# Editing an antibody Fv against a Penicillium InsJ-like protein

The target was the insertion element IS150 protein InsJ-like helix-turn-helix domain-containing protein from Penicillium.

Target sequence: MARNAVDIKARIIVLALKANGSSQAEIIELTGLSKSTIKRICARAVRQGFDPEKRPIEISDSHLVEGTSADEASPKKQQNPVEPKPEHDSE

Starting heavy (HC) and light (LC) variable domains, each numbered sequentially: VH: EVQLQQSGTVLARPGTSVKMSCKASGYTLTSYGIHWVKQRPGQGLEWIGSIYIGWDGANYKQKFKGKAKLTAVTSASTAYMEVNSLTNEDSAVYYCTRRLGDIPAAYWGQGTLVTVSA VL: DIQMTQTTSSLSASLGDRVTIGCRASQDIKNSLNWYQQKPDGAVRLLIYYTSNLHSGVPSRFSGSGSGTHFSLTISNLEQEDIGTYFCHQSYTIVETFGSGTKLEIK

This is the structural model for those sequences.
């Protein structure tokens, strides 16, 4: 299960190809990603401010977040203990 | 030469919905955004939201979230806006616009007049 | 959302005059300020983009200036065709904003 495992370089390639007019089939072939993964990457980028019409194409870190970005050496401290989300579980 | 052709005048009753269209011609199907703008009689221009043809994401001004829904059909080069739960406050001319590269709202449709009355 | 303020709601001037229309943003928008003209029949066109760039086909008597939070549109040698309402617009943020407009009448 490759959740959050899509390489950031692959995500950049998806955005650039689609913004340049590549078909979904071409993007699938070139990246090996599923249709649903490509759609999710693109929709999230637009919601985070990616502008597909910008030239030169401009991609920022916020455009590349895919569900969770917690995997970069981020601070393991912050609001830790009160990480109050007791796994929504029991209510 | 880019042209934006909008659907015709709508006469609607309160509580119903309207779906209007904006068809783009004169350009290829690439990464093009369509923005929507509202103007009530005698009032200024108010940005509603934007959608990119071929993409699943849309952006909205807060007051229009849940009120307006932007969609598009890529093969027809057509963007749509649906406004639900109509009230008199929704009586307006609605424009669609398109950027030219980095140039904001370089092209404007002719507007769609929506009149909401009992 | 960024608020765009045009404190002058209407302006009356004579043919040949120079007029200046101001626009203020509630926060720094750099140079992402654009100007649009709406004719009395409702047609809207772009005049100036990114503060000072004249759009293709727009007469050179239109000019824009400013930066940050204070911007202006200047129309030199007013002509009858300049009647209409002028809107500033910020495109700095994803949610865009128009000013309330300044109506220009020729007396």
């Amino acid at each position: 299960m490759a959740r959050n495992a899509v390489d950031i370089k692959a995500r950049i390639i998806v955005l650039a190809l689609k913004a340049n007019g590549s078909s979904q089939a071409e993007i699938i072939e070139l990246t090996g990603l599923s249709k649903s993964t490509i759609k999710r990457i693109c929709a999230r980028a637009v919601r985070q401010g990616f502008d597909p019409e910008k030239r030169p194409i401009e991609i920022s870190d916020s455009h590349l977040v895919e569900g969770t970005s917690a995997d970069e050496a981020s601070p393991k401290k912050q609001q830790n203990p009160v990480e109050p989300k007791p796994e929504h579980d029991s209510e | 030469e880019v042209q934006l052709q909008q659907s015709g005048t709508v006469l609607a009753r309160p509580g119903t919905s309207v779906k209007m269209s904006c068809k783009a011609s004169g350009y290829t199907l690439t990464s093009y955004g369509i923005h929507w703008v509202k103007q009530r009689p005698g009032q200024g221009l108010e940005w509603i939201g934007s959608i990119y043809i071929g993409w699943d994401g849309a952006n909205y001004k807060q007051k229009f979230k849940g009120k307006a829904k932007l969609t598009a059909v890529t093969s027809a080069s057509t963007a749509y806006m649906e406004v639900n739960s109509l009230t008199n406050e929704d009586s307006a001319v609605y424009y669609c616009t398109r950027r030219l590269g980095d140039i904001p709202a370089a092209y404007w449709g002719q507007g769609t007049l929506v009149t909401v009355s009992a | 959302d960024i608020q765009m303020t045009q404190t002058t709601s209407s302006l009356s001037a004579s043919l040949g005059d120079r007029v200046t229309i101001g626009c203020r943003a509630s926060q720094d928008i750099k140079n992402s300020l654009n100007w649009y003209q709406q004719k009395p029949d409702g047609a809207v066109r772009l005049l100036i983009y990114y503060t000072s760039n004249l759009h293709s086909g727009v007469p050179s008597r239109f000019s824009g200036s400013g930066s940050g939070t204070h911007f202006s549109l200047t129309i030199s040698n007013l002509e009858q065709e300049d009647i209409g309402t002028y809107f500033c617009h910020q495109s700095y943020t994803i949610v865009e904003t128009f000013g309330s407009g300044t109506k220009l009448e020729i007396k």

All structures and binding changes described here were computed by a model rather than observed experimentally.

## HC p.Tyr52Ile and p.Gly54Ser

The first variant altered CDR-H2, where HC Tyr52 hydrogen-bonded to target Asp51 and lay against Pro52 and Glu53, and HC Gly54 made a backbone hydrogen bond to target Lys18. It ranked lower than the starting design, which remained the current lead. No reliable binding geometry emerged. Isoleucine lacks tyrosine's ring and hydroxyl, which may have mattered, but the edits were not separated.

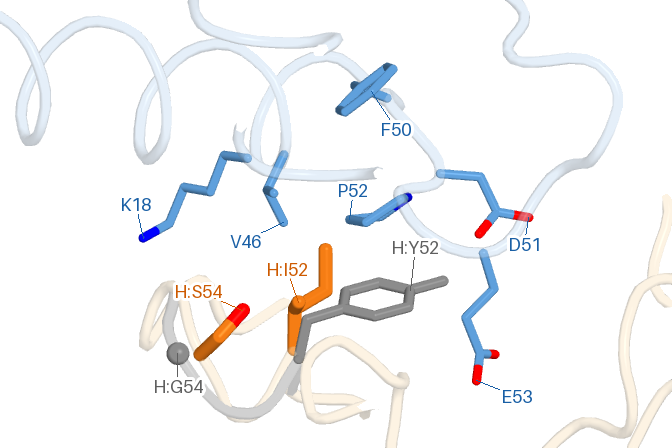
HC p.Tyr52Ile and p.Gly54Ser on the earlier pose near target Lys18, Asp51, Pro52 and Glu53, with old side chains gray, new ones orange and target residues blue. Only one of the repeated predictions is pictured each time, with dashes for its possible hydrogen bonds; the text counts only contacts that most of the models share.

## HC p.Gly101Pro

Proline replaced HC Gly101, a CDR-H3 residue that only grazed target Glu53. The edit was predicted to destabilize the complex and was dropped. The variant could not be placed with confidence; proline may have restricted a backbone conformation that the loop needed.

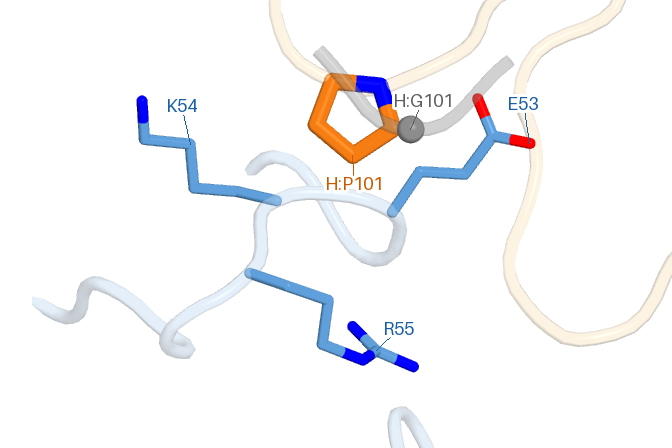
HC p.Gly101Pro on the earlier pose, with target Glu53, Lys54 and Arg55.

## HC p.Gly57Ala and LC p.Ser91Lys

Before these edits, HC Gly57 in CDR-H2 scarcely reached target Ala43 and Val46, and LC Ser91 in CDR-L3 had no consistent target partner. The modelled interface improved greatly, and this variant became the current lead.

In a different pose, HC Ala57 rested against helical target residues Ala43 and Val46, while LC Lys91 formed salt bridges with target loop residues Asp51 and Glu53. A methyl group suits a small nonpolar patch and an amine complements an acidic loop, so either edit or both could have contributed.

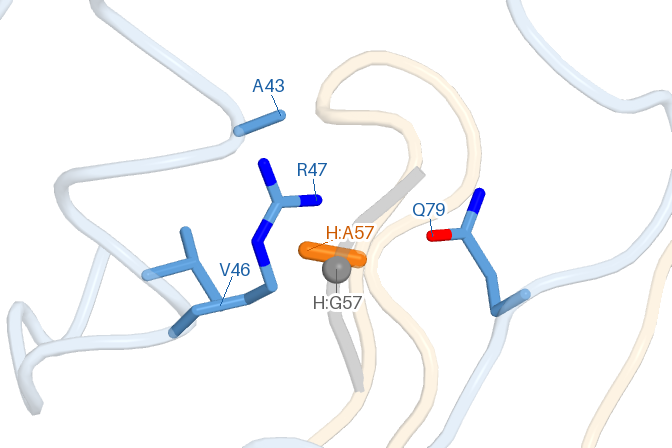
HC p.Gly57Ala on the new pose, with target Ala43, Val46 and Arg47.

## HC p.Ser31Asn and p.Trp55Ser

HC Ser31 in CDR-H1 made no persistent contact, whereas HC Trp55 in CDR-H2 nestled among target Leu15, Lys18, Ala19, Cys42, Val46, Phe50 and Pro52. With both replaced, the variant ranked far lower. Its pose was uncertain. Serine cannot cover a largely hydrophobic surface as an indole does, making this the likelier cause, although neither edit was tested alone.

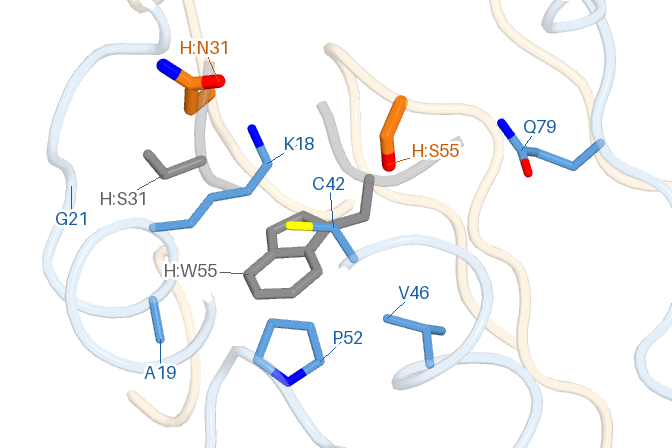
HC p.Trp55Ser and p.Ser31Asn on the earlier pose, with target Lys18, Ala19, Cys42, Val46 and Pro52.

## HC p.Arg99Ser

This edit shortened HC Arg99 in CDR-H3, which lay against target Glu53 and formed a salt bridge with it, but also sat near positively charged target Arg55. The modelled interface deteriorated, so arginine stayed. HC Ser99 hydrogen-bonded to target Glu53 in a shifted pose. In this background, losing the ion pair and packing apparently outweighed any relief from repulsion.

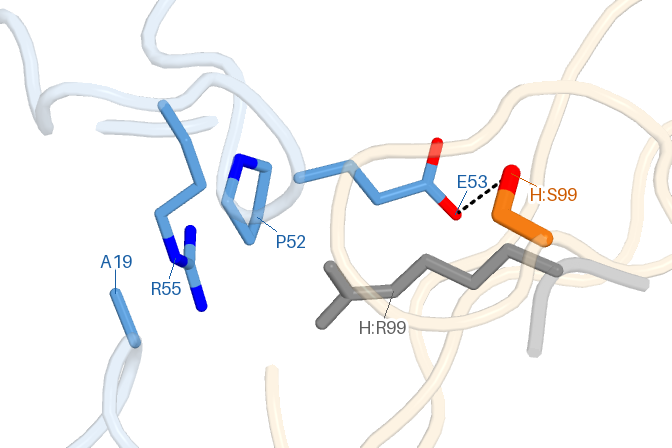
HC p.Arg99Ser with target Pro52, Glu53 and Arg55.

## HC p.Gly54Asp

Aspartate replaced HC Gly54, whose link to target Lys18 was a backbone hydrogen bond. The edit was predicted to stabilize the complex and joined the current lead. The pose adjusted, and HC Asp54 kept that bond while adding a salt bridge to the same lysine. Pairing a carboxylate with this helical positive charge probably explained the gain.

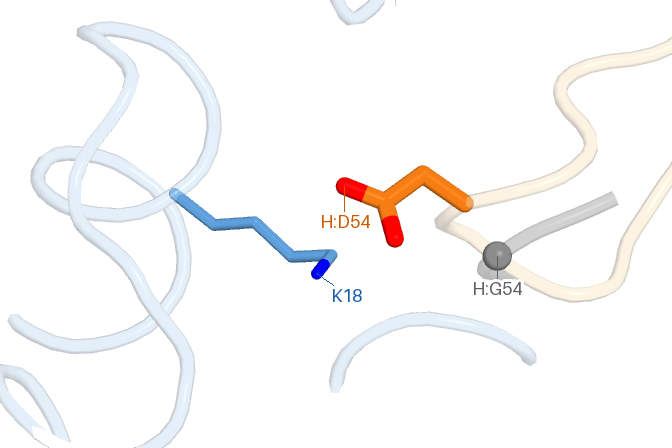
HC p.Gly54Asp with target Lys18.

## HC p.Ala57Gly and p.Arg99Ala with LC p.Val95Leu

These edits removed the HC Ala57 methyl from target Ala43 and Val46, took away the HC Arg99 charge paired with target Glu53, and enlarged LC Val95, which had no lasting target contact. The variant ranked far below the current lead. No dependable pose was obtained, but the combined loss of packing and charge pairing was a plausible cause.

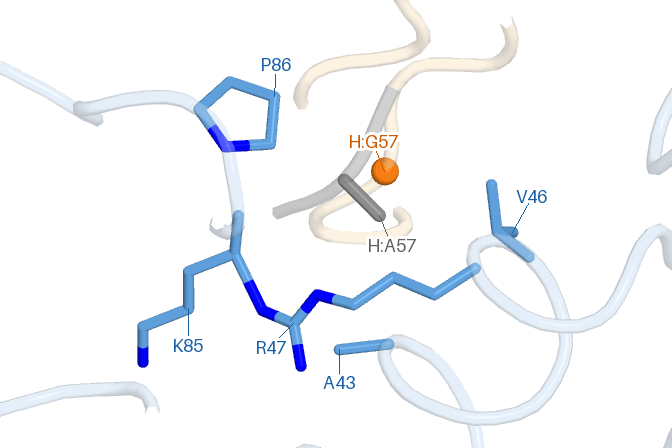
HC p.Ala57Gly on the earlier pose, with target Ala43, Val46 and Arg47.

## HC p.Arg99Ser with LC p.Tyr92Ile and p.Thr93Asn

Serine again replaced HC Arg99, still paired with target Glu53 and close to Arg55. In CDR-L3, LC Tyr92 had a backbone hydrogen bond to target Lys54, and LC Thr93 brushed target Asp51. The modelled interface improved, and all three edits were carried forward.

HC Ser99 hydrogen-bonded to target Glu53, the new LC residues kept their predecessors' contacts, and a shift in pose let HC Asn59 hydrogen-bond to the backbone of target Arg47. Because p.Arg99Ser alone had ranked lower, its effect may have depended on the LC edits or HC Asp54, or the LC edits may have outweighed its cost.

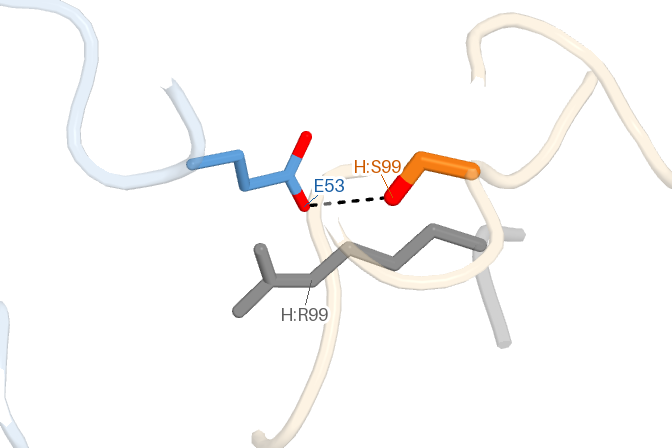
HC p.Arg99Ser with target Glu53.

## HC p.Gly33Tyr and p.Asp54Lys

This variant enlarged HC Gly33 in CDR-H1, which had a backbone hydrogen bond to target Glu53, and reversed the charge of HC Asp54, the partner of target Lys18. It was predicted to destabilize the complex severely.

HC Tyr33 hydrogen-bonded to target Asp51 and leaned on Glu53, but HC Lys54 found no stable partner. As the pose moved, HC Tyr52 traded packing against target Val46 for a hydrogen bond to Glu53, and HC Ser99 lost its own bond to that glutamate. Repulsion between the lysines was a likely factor, though crowding by the new tyrosine could not be excluded.

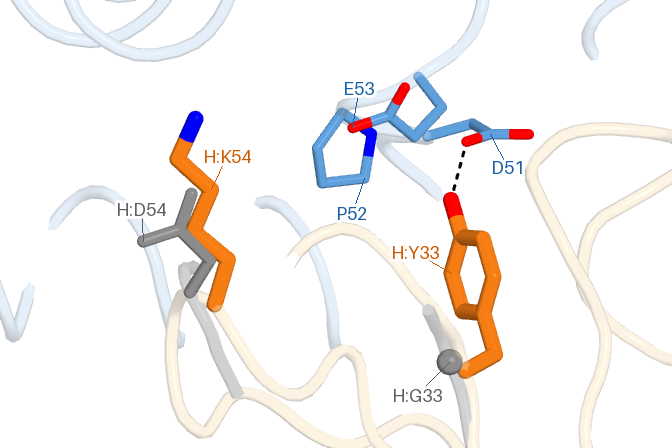
HC p.Gly33Tyr and p.Asp54Lys on the new pose, with target Asp51, Pro52 and Glu53.

## HC p.Asp54Gly and p.Leu100Trp with LC p.Ile29Val

Of the residues edited here, only HC Asp54 consistently engaged the target, at Lys18. The modelled interface deteriorated sharply. HC Gly54 retained just the backbone hydrogen bond, and neither HC Trp100 nor LC Val29 established a contact. In the shifted pose, LC Lys91, paired only with target Asp51 in the current lead, regained Glu53, while HC Asn59 released target Arg47. The missing carboxylate was the most direct explanation.

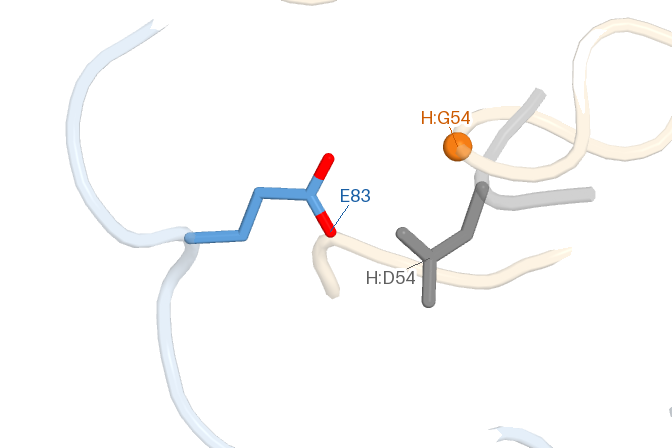
HC p.Asp54Gly on the new pose, with target Glu83.

## HC p.Ala58Gln and p.Gly101His with LC p.Lys91Arg

HC Ala58 had marginal contact with target Val46 and Arg47, as did HC Gly101 with target Glu53, while LC Lys91 formed a salt bridge with target Asp51. Replacing all three gave a variant that ranked lower. LC Arg91 bridged to both target Asp51 and Glu53, but the larger HC side chains remained peripheral. The pose moved and HC Asn59 lost its bond to target Arg47, which may have offset the added charge pairing.

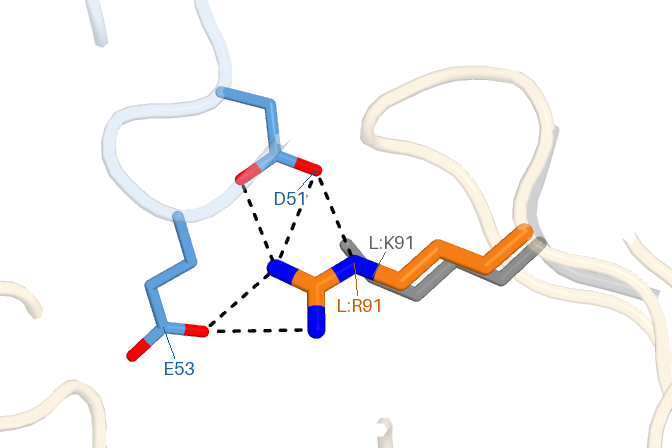
LC p.Lys91Arg with target Asp51 and Glu53.

## HC p.Tyr52Arg

Arginine replaced HC Tyr52, which in the current lead lay across target Val46, Pro52 and Glu53. A large destabilization of the complex was predicted.

HC Arg52 kept contact with target Pro52 and formed a salt bridge with Glu53, but no longer covered Val46. The binder shifted, gaining an HC Asp56 backbone hydrogen bond to target Arg47 and an LC Lys91 salt bridge to target Glu53. It lost the HC Asp54 salt bridge to target Lys18 and the HC Asn59 bond to target Arg47. The aromatic ring therefore seemed to help position the rest of CDR-H2.

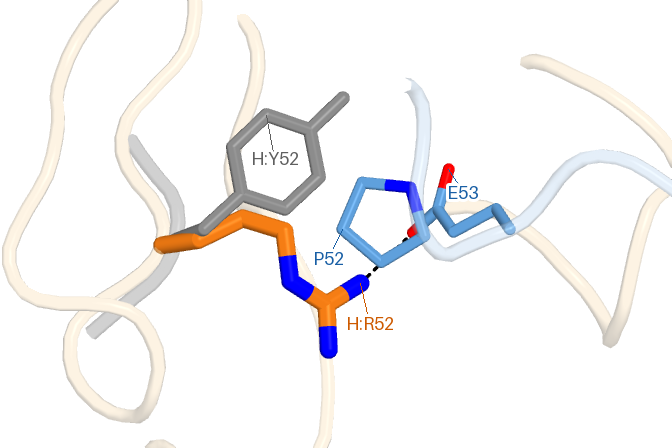
HC p.Tyr52Arg on the new pose, with target Pro52 and Glu53.

## HC p.Asp54Gly

Here the HC Asp54 carboxylate facing target Lys18 was removed without any other edit. The variant ranked far lower. The backbone hydrogen bond survived, but the salt bridge did not, and the pose again shifted so that LC Lys91 gained target Glu53 and HC Asn59 lost target Arg47. This edit alone was thus enough for a large predicted penalty.

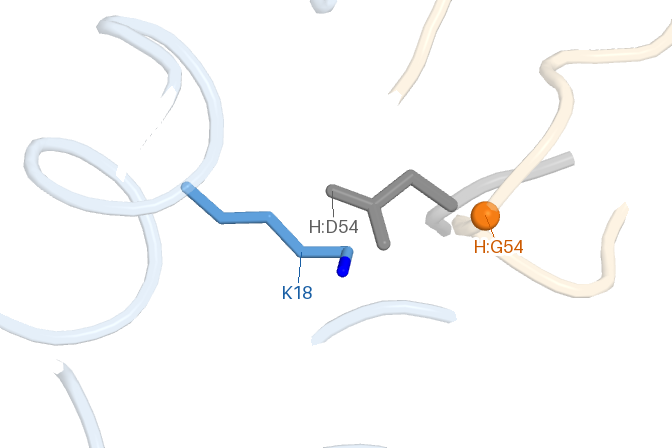
HC p.Asp54Gly on the new pose, with target Lys18.

## HC p.Asp54Thr

Threonine, polar but uncharged, took the place of HC Asp54 opposite target Lys18. The modelled interface deteriorated markedly. As with glycine, only the backbone hydrogen bond remained, with the same changes at LC Lys91 and HC Asn59. The threonine hydroxyl apparently could not stand in for a negative charge.

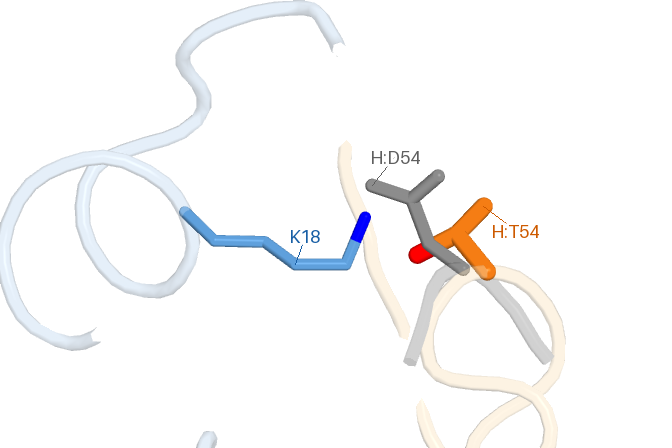
HC p.Asp54Thr on the new pose, with target Lys18.

## HC p.His35Arg

This edit lengthened HC His35 in CDR-H1, which had only glancing contact with target Glu53. The ranking was essentially unchanged, and the current lead was retained. HC Arg35 formed a salt bridge with target Glu53 in an adjusted pose. The contacts did not explain why this brought no gain.

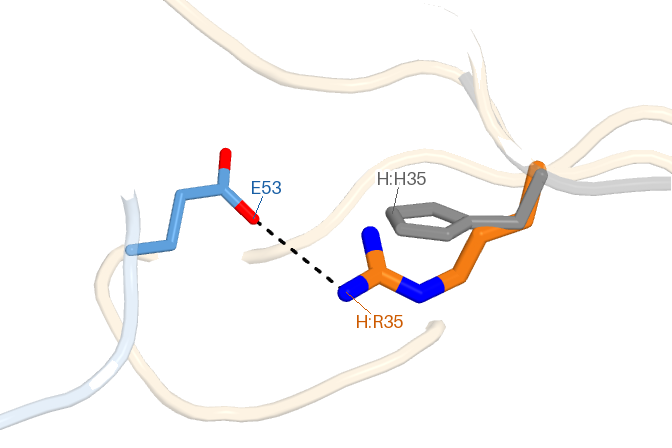
HC p.His35Arg with target Glu53.

## HC p.Tyr52Phe and p.Asp54Ser with LC p.Ile94Lys

Before editing, HC Tyr52 covered target Val46, Pro52 and Glu53, HC Asp54 paired with target Lys18, and LC Ile94 rested on target Gly49 and Asp51. The combination was predicted to destabilize the complex.

HC Phe52 preserved the ring's packing, but HC Ser54 kept only the backbone bond, LC Lys94 disengaged, and HC Asn59 lost target Arg47 as the pose moved. Lost charge pairing and lost LC packing probably both contributed. Why the penalty was milder than with glycine or threonine at HC position 54 was unclear.

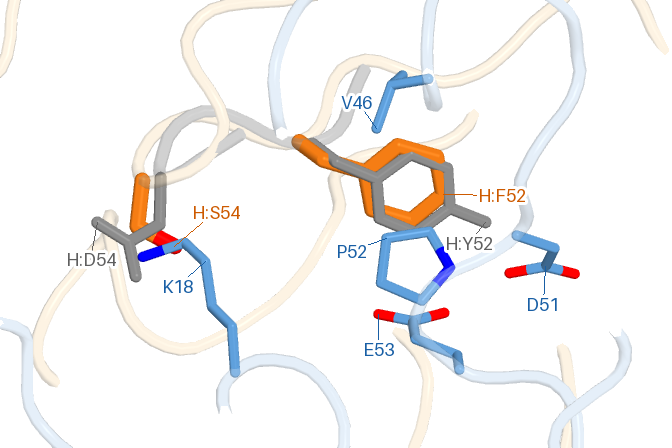
HC p.Tyr52Phe and p.Asp54Ser on the new pose, with target Lys18, Val46, Pro52 and Glu53.

## HC p.Asp54Leu and p.Ala58Pro with LC p.Ile92Pro

Leucine replaced HC Asp54 beside target Lys18. Prolines replaced HC Ala58, at the fringe of target Val46 and Arg47, and LC Ile92, which had a backbone hydrogen bond to target Lys54. This variant ranked much lower, and its placement was unresolved. Leucine cannot form a salt bridge, and either proline might have distorted its loop.

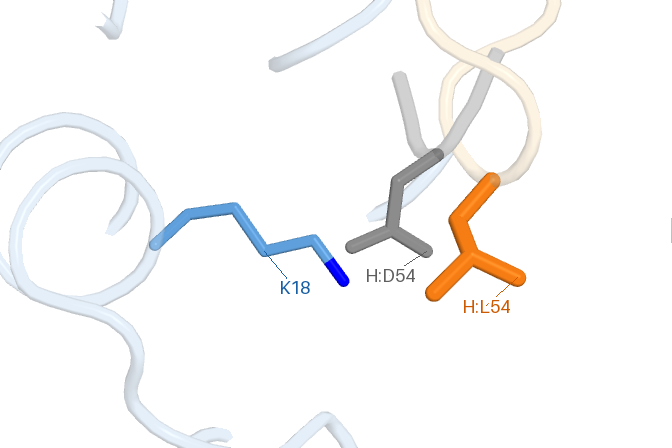
HC p.Asp54Leu with target Lys18.

## HC p.Tyr52Arg with LC p.Lys91Arg and p.Asn93Thr

These edits affected the HC Tyr52 ring over target Val46, Pro52 and Glu53, the LC Lys91 salt bridge to target Asp51, and the faint contact of LC Asn93 with that aspartate. The modelled interface deteriorated greatly.

Both arginines paired with target Asp51 and Glu53, and HC Arg52 still touched target Pro52, while LC Thr93 had no regular partner. In the shifted pose, HC Ala57 lost target Ala43 and HC Asn59 lost target Arg47. Additional ion pairs again seemed unable to compensate for poorer CDR-H2 packing.

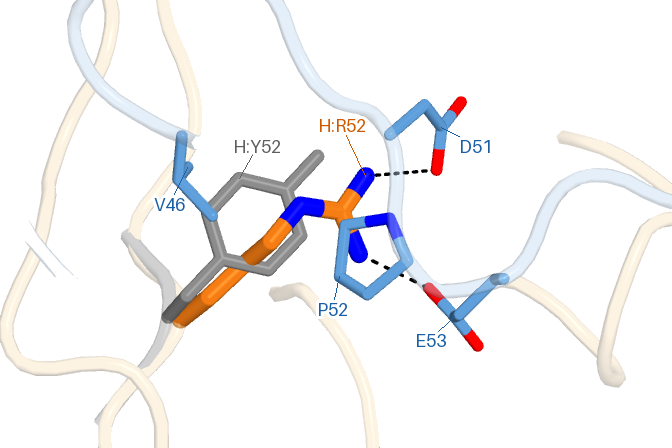
HC p.Tyr52Arg on the new pose, with target Val46, Asp51, Pro52 and Glu53.

## The final design and what the predictions favored

The best design carried HC p.Gly54Asp, p.Gly57Ala and p.Arg99Ser with LC p.Ser91Lys, p.Tyr92Ile and p.Thr93Asn. It ranked far higher than the starting design, and its interface was predicted with confidence.

Final sequences: VH: EVQLQQSGTVLARPGTSVKMSCKASGYTLTSYGIHWVKQRPGQGLEWIGSIYIDWDAANYKQKFKGKAKLTAVTSASTAYMEVNSLTNEDSAVYYCTRSLGDIPAAYWGQGTLVTVSA VL: DIQMTQTTSSLSASLGDRVTIGCRASQDIKNSLNWYQQKPDGAVRLLIYYTSNLHSGVPSRFSGSGSGTHFSLTISNLEQEDIGTYFCHQKINIVETFGSGTKLEIK

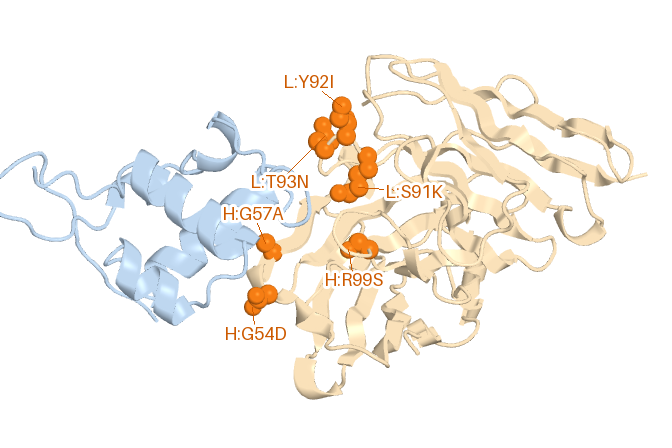
The whole final complex, with the target pale blue, the binder pale orange and side chains that differ from the start as orange spheres.

The predictions favored a CDR-H2 that matched the target's nonpolar surface and the charge beside it. This meant tryptophan at HC 55 against the patch around target Leu15, Cys42 and Phe50, an aromatic ring at HC 52 over target Val46 and Pro52, and alanine at HC 57 against target Ala43 and Val46. The best-isolated preference was for aspartate at HC 54, opposite target Lys18.

Along the target loop, the favored design placed LC Lys91 at target Asp51, HC Ser99 at target Glu53 and nonpolar LC Ile94 against target Gly49, although the serine was accepted only in combination. Hydrogen bonds involving the backbone tied HC Gly33 to target Glu53, LC Ile92 to target Lys54, and HC Asn59 to target Val46 and Arg47.

The predictions disfavored variants that neutralized or reversed the charge at HC 54, removed the CDR-H2 aromatic rings, or put proline at the loop positions tested. Once LC Lys91 was present, further salt bridges to target Asp51 and Glu53 came with no predicted gain, and they did not make up for disturbed CDR-H2 contacts.